The target was a STAS domain-containing protein from Herbidospora.

Target sequence: METAPFLIEIENPEPGTTRLTLSGDFDYTTSGDLAAMTPTLVSHGLMMLEVDLTGVTFIDSSGLATLIHLYHAAEEHPAEMRFVGMTPYIAHLFEVTALDQVFNLPTSAA

Starting minibinder sequence: SNALAGLSPEERREVFRRVVEGLREIFDVLEIVLRGGSEEIRRRVREKRREFEEYVREVERAM

Folding the sequences together gives this model.
């Protein structure tokens, strides 16, 4: 199979922590699934939302907007959100768009 | 070899233009989505957009 379907996997490795693993193309056609889950993901008891993008093969502006909305929802809850994995492509995309600063990611010491 | 290996100059220019259009769309969406956020964050996104557009102009002049 040349491309894998878009998948959203949710784990709770410990109390108060949710791990969200995305894989496949995270774009205009698929981001709505995550957007619809945001109220459930950011719910009573959440303290840490870990996001793993290692399996994401492509992301567009819709996918990025969905991540920003998820991040803001976690802040308002409140809960911390952090990325626990991403490809060099996504990391570079975050850097050139300043999304690394929006998400408060560790940046190179420049 | 790089992703542009084996492309004609015209094909390389078209790939470049498509990448540029994609990033412009991303910046357009970021400016909308971040309106309710920190002015410092919005300023940094605008700065990155300015840097990106300057890089695009430099590359296009070299093509």
């Amino acid at each position: 199979m040349e491309t894998a379907p878009f998948l959203i996997e949710i784990e709770n490795p410990e109390p108060g922590t949710t791990r969200l693993t995305l894989s496949g193309d995270f774009d205009y056609t698929t981001s709505g699934d995550l957007a619809a889950m945001t109220p459930t993901l950011v719910s009573h008891g959440l303290m840490m939302l870990e996001v793993d993008l290692t399996g994401v093969t492509f992301i567009d502006s819709s996918g990025l907007a969905t991540l920003i909305h998820l991040y803001h929802a976690a802040e308002e809850h409140p809960a911390e959100m952090r990325f626990v994995g991403m490809t060099p492509y996504i990391a570079h995309l975050f850097e050139v768009t300043a999304l690394d600063q929006v998400f408060n990611l560790p940046t190179s010491a420049a | 070899s790089n992703a542009l290996a084996g492309l004609s100059p015209e094909e390389r220019r078209e790939v470049f233009r498509r990448v540029v259009e994609g990033l412009r769309e991303i910046f357009d969406v970021l400016e909308i989505v971040l309106r309710g956020g920190s002015e410092e964050i919005r300023r940094r996104v605008r700065e990155k957009r300015r840097e990106f557009e300057e890089y695009v102009r430099e590359v296009e002049r070299a093509m």

All structures and effects on binding were computed rather than measured.

## Trial 1: V29Q

The V29Q substitution pushed predicted binding sharply downward. In the starting design, Val29 on the binder's first helix rested against target Ser61; with glutamine in its place, the binder could not be positioned reliably on the target. A compact, nonpolar side chain may have suited this spot better than a longer, polar one. The starting design remained the current lead.

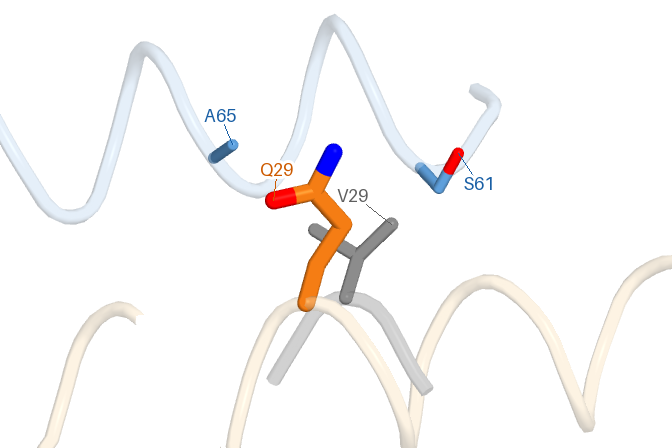
Close-up of V29Q, with the old side chain in gray, the new one in orange, and target Ser61 and Ala65 in blue. Dashes in these pictures mark polar contacts in a single prediction; some don't hold up in repeat predictions, and the text doesn't count them.

## Trial 2: F27H/L34I

Benchmarked against the current lead, the F27H/L34I variant ranked far lower for predicted binding. On the binder's first helix, Phe27 had lain against target Thr97 and Leu34 against target Val102, but the variant gave no dependable model of the complex. Histidine made the first side chain smaller and more polar, while isoleucine moved the branch of the second closer to the backbone. This trial could not separate their effects.

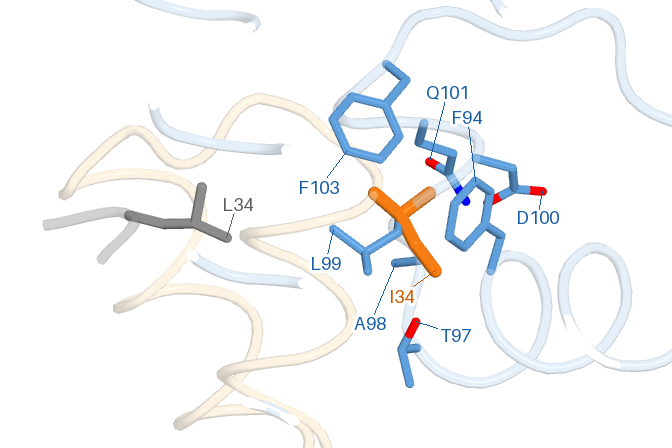
Close-up of L34I, with the variant laid onto the earlier design's pose and target residues including Thr97, Leu99 and Gln101.

## Trial 3: R44A

For the binder in complex with the target, R44A was predicted to be a strongly affinity-enhancing change. Arg44, on the binder's second helix, had packed against target Gln101 and formed a hydrogen bond with it, whereas alanine only grazed target Ala98 and Gln101.

The contacts alone did not explain the gain. One possibility is that confining a long, charged side chain and displacing its surrounding water cost more than the hydrogen bond returned. R44A was carried forward in the current lead.

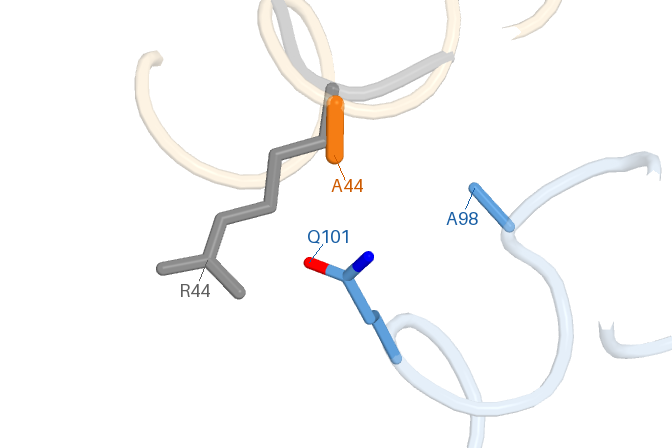
Close-up of R44A with target Ala98 and Gln101.

## Trial 4: V19G

Introducing V19G moved predicted binding upward. Neither valine nor glycine at this position in the binder's first helix made a persistent contact with the target, so no direct interaction accounted for the result. Glycine usually makes a helix less stable and more flexible, and a subtle adjustment of the helix was conceivable but not demonstrated. The current lead now carried V19G/R44A.

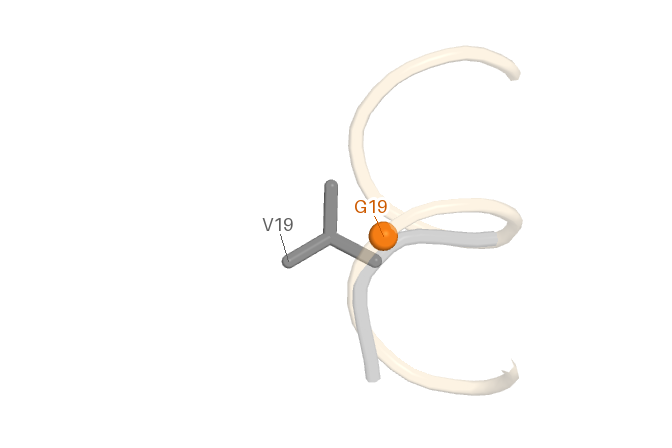
Close-up of V19G, with no target residue near enough to be drawn.

## Trial 5: V45K

Compared with the current lead, the V45K variant placed far lower for computed binding. Val45, on the binder's second helix, had lightly brushed target Thr97 and Ala98, and lysine kept only a marginal contact with Ala98. So small a difference hardly explained so large a loss. The lysine may have introduced charge into a partly sheltered space or disturbed the packing between the binder's helices.

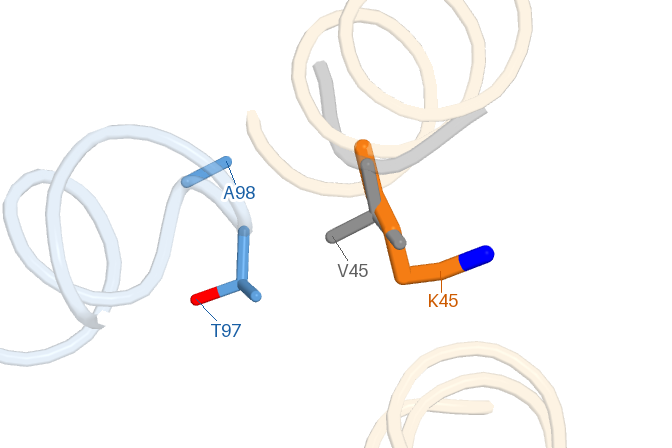
Close-up of V45K with target Thr97 and Ala98.

## Trial 6: I26K

In the modelled complex, I26K was an affinity-reducing change. Ile26, on the binder's first helix, had sat against target Ser61, Leu64 and Leu93. Lysine retained these neighbours and also reached target Asp60, although no salt bridge was evident. The cost of placing a charge beside the target's leucines plausibly outweighed any attraction to the aspartate, and isoleucine was kept.

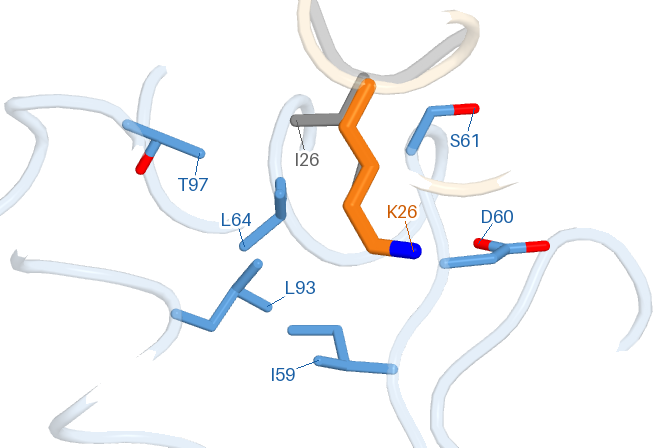
Close-up of I26K with target residues including Asp60, Ser61, Leu64 and Leu93.

## Trial 7: L34R

The L34R substitution drove expected binding steeply downward. Leu34, late in the binder's first helix, had made a hydrophobic contact with target Val102, and the arginine variant adopted no trustworthy binding arrangement. A valine side chain offers nothing to compensate a charged guanidinium group, which suggested that this part of the target needed a nonpolar partner.

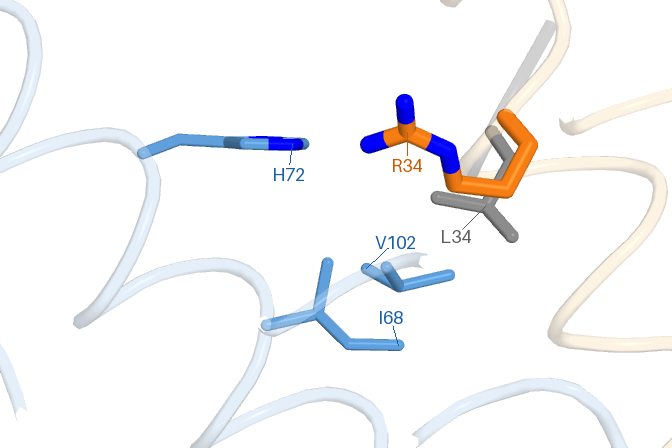
Close-up of L34R with target Ile68, His72 and Val102.

## Trial 8: E25P

Set against the current lead, the E25P variant ranked much lower for predicted binding. Glu25, in the binder's first helix, had both touched and hydrogen-bonded to target Ser61, while proline made no lasting contact. The effects spread along the helix: binder Val29 lost its contact with target Ser61, and binder Ile26 gained contacts with target Ala65, Ile68 and Thr97.

Proline lacks the backbone amide hydrogen that sustains a helix, so it probably distorted or repositioned this segment as well as removing the bond to the target.

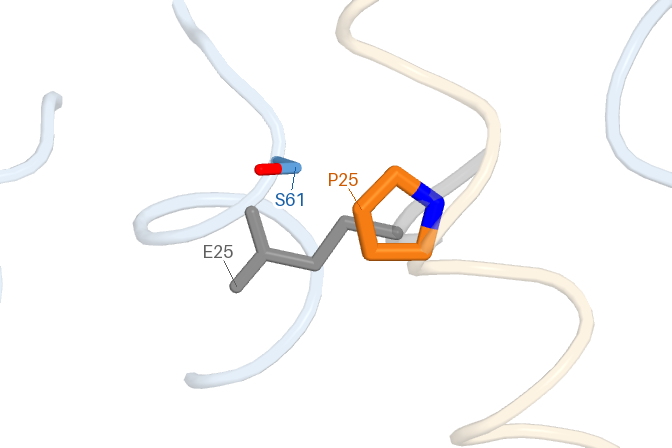
Close-up of E25P with target Ser61, the old binder laid onto the new pose.

## Trial 9: F27H

On its own, F27H was computed to be a strongly affinity-reducing change. Binder Phe27 had packed against target Thr97, but with histidine the placement of the binder became uncertain. The larger, more hydrophobic phenyl ring presumably covered the threonine's methyl group more effectively. F27H could therefore have been sufficient for the loss in trial 2, although the background differed and the effect of L34I remained unknown.

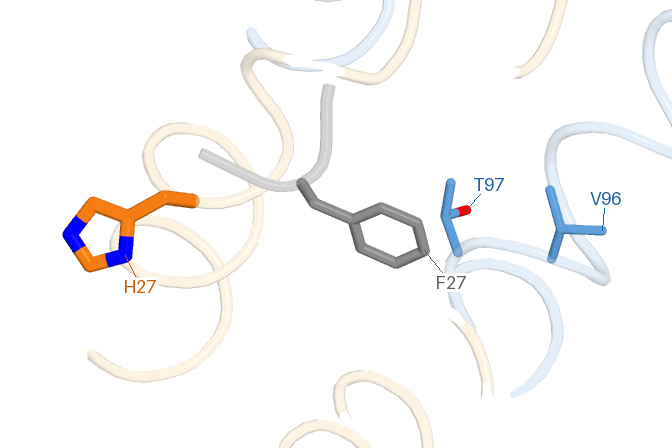
Close-up of F27H with target Val96 and Thr97.

## Trial 10: A44Q

The A44Q substitution sent predicted binding far downward. Where Ala44 on the binder's second helix had only skimmed target Ala98 and Gln101, glutamine packed against Gln101, as the original arginine had. Closer contact at this site again accompanied a poorer result. Because glutamine is neutral, charge alone could not explain the preference for alanine; small size or low polarity seemed the likelier reason.

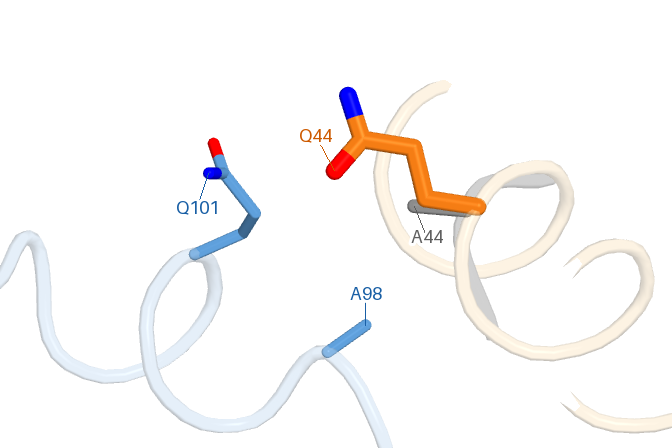
Close-up of A44Q with target Ala98 and Gln101.

## Trial 11: L30Y

Relative to the current lead, the L30Y variant ranked far lower for modelled binding. Leu30, on the binder's first helix, had nestled against target Thr97 and Leu99. No reliable complex emerged with tyrosine, so its contacts could not be interpreted. Its rigid ring and polar hydroxyl group may have been difficult to accommodate in a space suited to an aliphatic side chain.

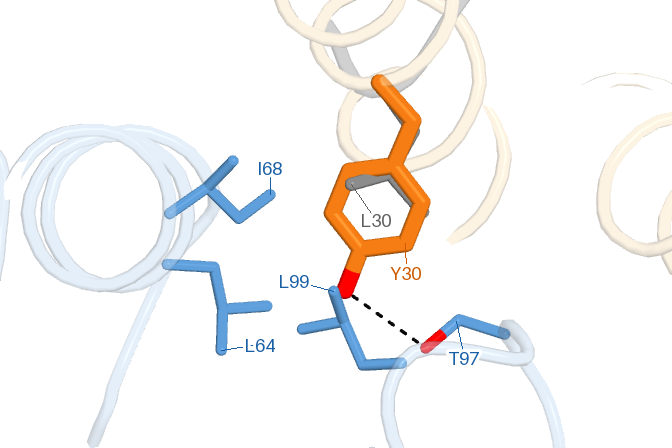
Close-up of L30Y with target Leu64, Ile68, Thr97 and Leu99.

## Trial 12: A44R

For the bound complex, the reversion A44R was predicted to reduce affinity. The restored binder arginine again lay against target Gln101, this time without the original hydrogen bond, replacing alanine's faint contacts with target Ala98 and Gln101. The direction agreed with trial 3, now with V19G present. The penalty was milder than for glutamine, so it did not simply track side-chain length, but alanine outperformed both polar residues and was retained.

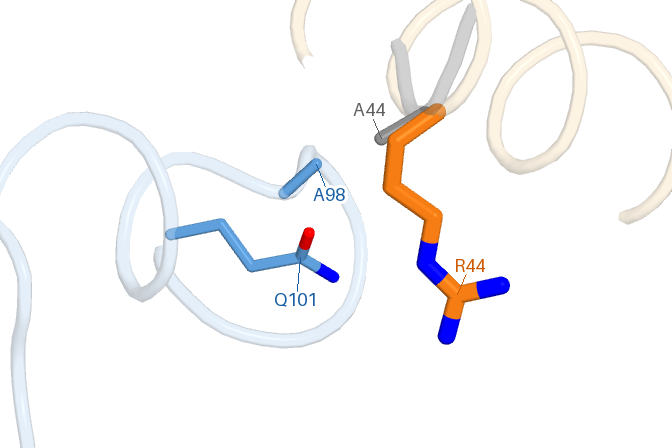
Close-up of A44R with target Ala98 and Gln101.

## Trial 13: L30S

With L30S, computed binding fell sharply. Binder Leu30 had bridged target Thr97 and Leu99, whereas the serine variant could not be placed with any certainty. Serine is short and polar, and probably left this largely hydrophobic surface poorly covered. Taken with the tyrosine result, this suggested that the site required a nonpolar side chain of moderate size.

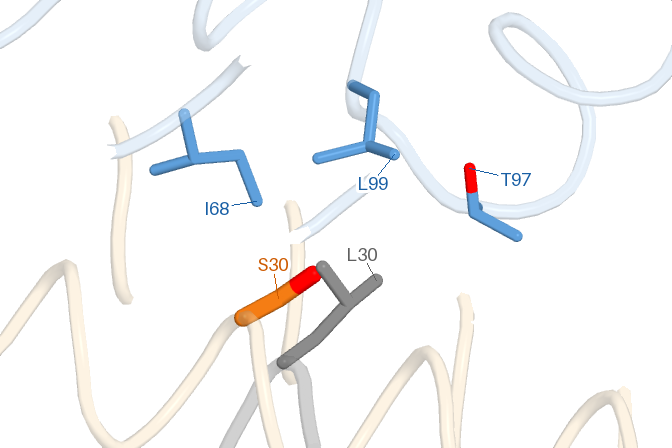
Close-up of L30S with target Ile68, Thr97 and Leu99.

## Trial 14: I26L

Benchmarked against the current lead, the I26L variant came out far lower for predicted binding. Like binder Ile26, leucine contacted target Ser61, Leu64 and Leu93, and it added target Thr97. Elsewhere, Ile41 on the binder's second helix lost its contact with target Gln101.

Leucine and isoleucine are isomers of similar hydrophobicity, so shape was the likely cause. The altered branching may have changed how the binder sat on the target, loosening a distant contact. Even a conservative substitution could thus carry a large predicted cost.

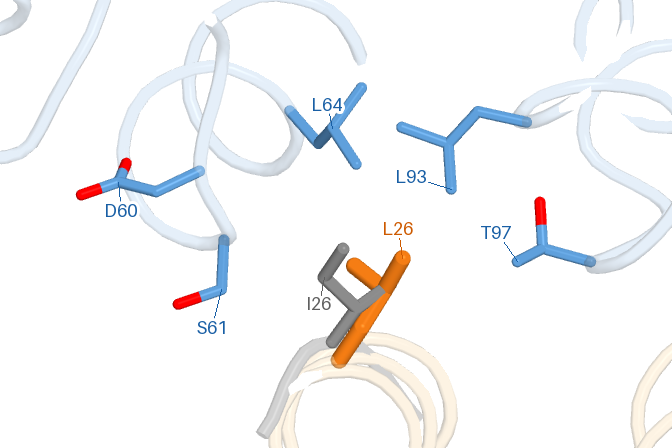
Close-up of I26L with target residues including Ser61, Leu64, Leu93 and Thr97.

## Trial 15: L23Q/F27I

The L23Q/F27I pair was modelled as a strongly affinity-reducing change. On the binder's first helix, Leu23 had made glancing contacts with target Leu93 and Thr97, and Phe27 had rested on that same threonine. The variant yielded no well-defined binding mode. Added polarity from glutamine, loss of the aromatic ring, or both could have disrupted this nonpolar patch, but neither substitution was tested alone.

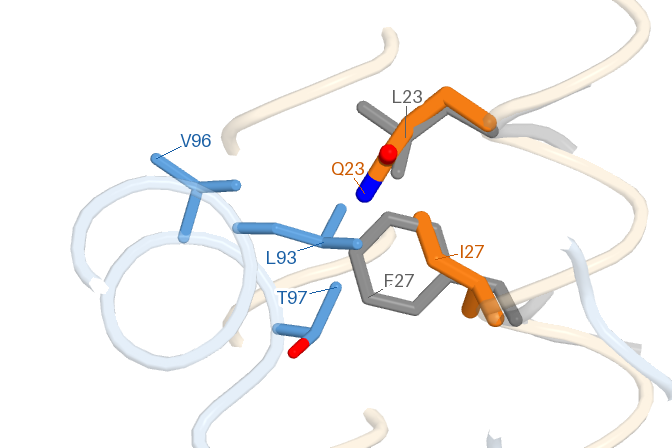
Close-up of L23Q/F27I with target Leu93, Val96 and Thr97, the variant laid onto the earlier design's pose.

## Trial 16: G22Y/G37W

Together, G22Y/G37W pushed predicted binding upward. Neither glycine had engaged the target consistently. Tyr22, on the binder's first helix, packed against target Phe58 and formed hydrogen bonds with target Tyr89 and the backbone of target Ile59. Trp37, in the loop between the binder's helices, lay against target Ile68, Tyr71, His72 and Val102.

The aromatic side chains extended the interface at opposite ends. Tyrosine appeared to suit a site offering both an aromatic neighbour and polar partners, while the broad indole ring of tryptophan could cover a mixed aliphatic and aromatic surface. Their separate contributions were not established, and both entered the current lead alongside V19G/R44A.

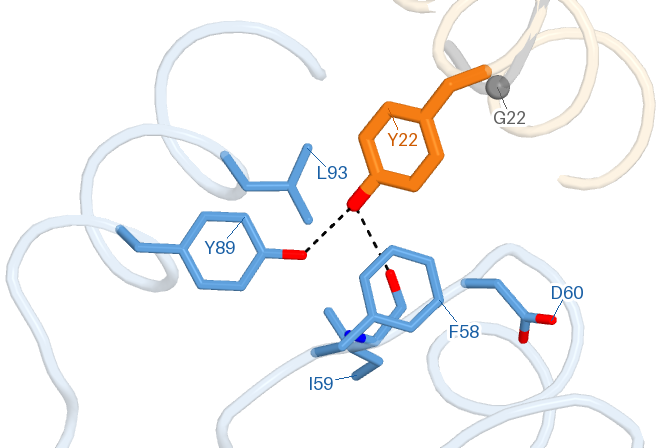
Close-up of G22Y with target residues including Phe58, Ile59 and Tyr89.

## Trial 17: L30V

Against the current lead, the L30V variant ranked about equally for predicted binding. In this background, binder Leu30 had contacted target Leu99. Valine kept that contact and added target Ile68, while binder Leu34 lost its own contact with that isoleucine. Hydrophobic packing seemed to have been redistributed with little net effect, consistent with a site that accepted another branched aliphatic residue but neither serine nor tyrosine. L30V was not carried forward.

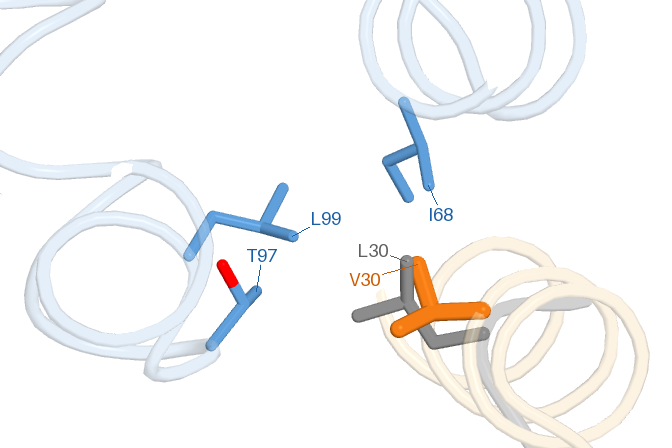
Close-up of L30V with target Ile68, Thr97 and Leu99.

## The resulting design and the target's preferences

The best design carried V19G/G22Y/G37W/R44A. It ranked far above the starting design for predicted binding, and its interface was modelled with confidence.

Final minibinder sequence: SNALAGLSPEERREVFRRGVEYLREIFDVLEIVLRGWSEEIRRAVREKRREFEEYVREVERAM

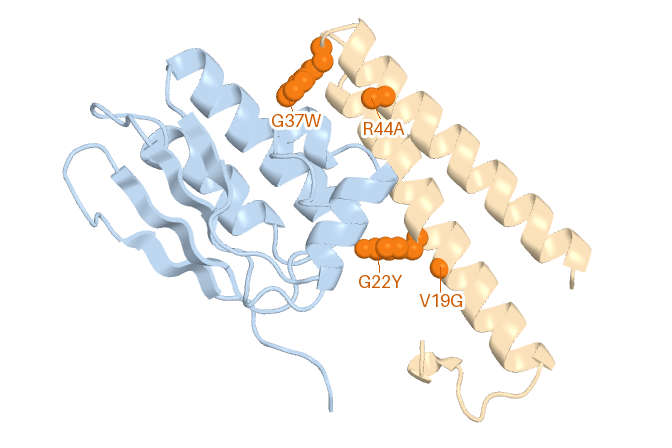
The whole final complex, with the target in pale blue, the binder in pale orange and the side chains that differ from the start (V19G/G22Y/G37W/R44A) as orange spheres.

The predictions favored a binder whose first helix presented a closely fitted hydrophobic face to the target. Binder position 26 did best with isoleucine against target Ser61, Leu64 and Leu93, and position 27 with phenylalanine against target Thr97. Binder position 30 accepted leucine or valine beside target Leu99, and leucine at position 34 suited target Ile68 and Val102. Target Ser61 was best served by a hydrogen bond from binder Glu25 and compact packing from binder Val29. Binder Val33, Ile41 and Lys48 also formed part of the interface, but were never varied.

Around this core, the predictions favored the pairing of tyrosine at binder position 22 with tryptophan at position 37, which reached the target surfaces around Phe58 and Tyr71, respectively. On the binder's second helix, they preferred small, nonpolar residues near target Ala98: alanine at position 44 and valine at position 45. Glycine at binder position 19 also helped, for reasons the contacts did not reveal.

The predictions disfavored positive charge at binder positions 26, 34 and 45, long polar side chains at 29 and 44, histidine at 27, serine or tyrosine at 30, proline at 25, and even leucine at 26. Added contacts were no guarantee of stronger predicted binding: they accompanied losses at binder positions 26 and 44, and a gain only where aromatic residues replaced glycines at the edges of the interface.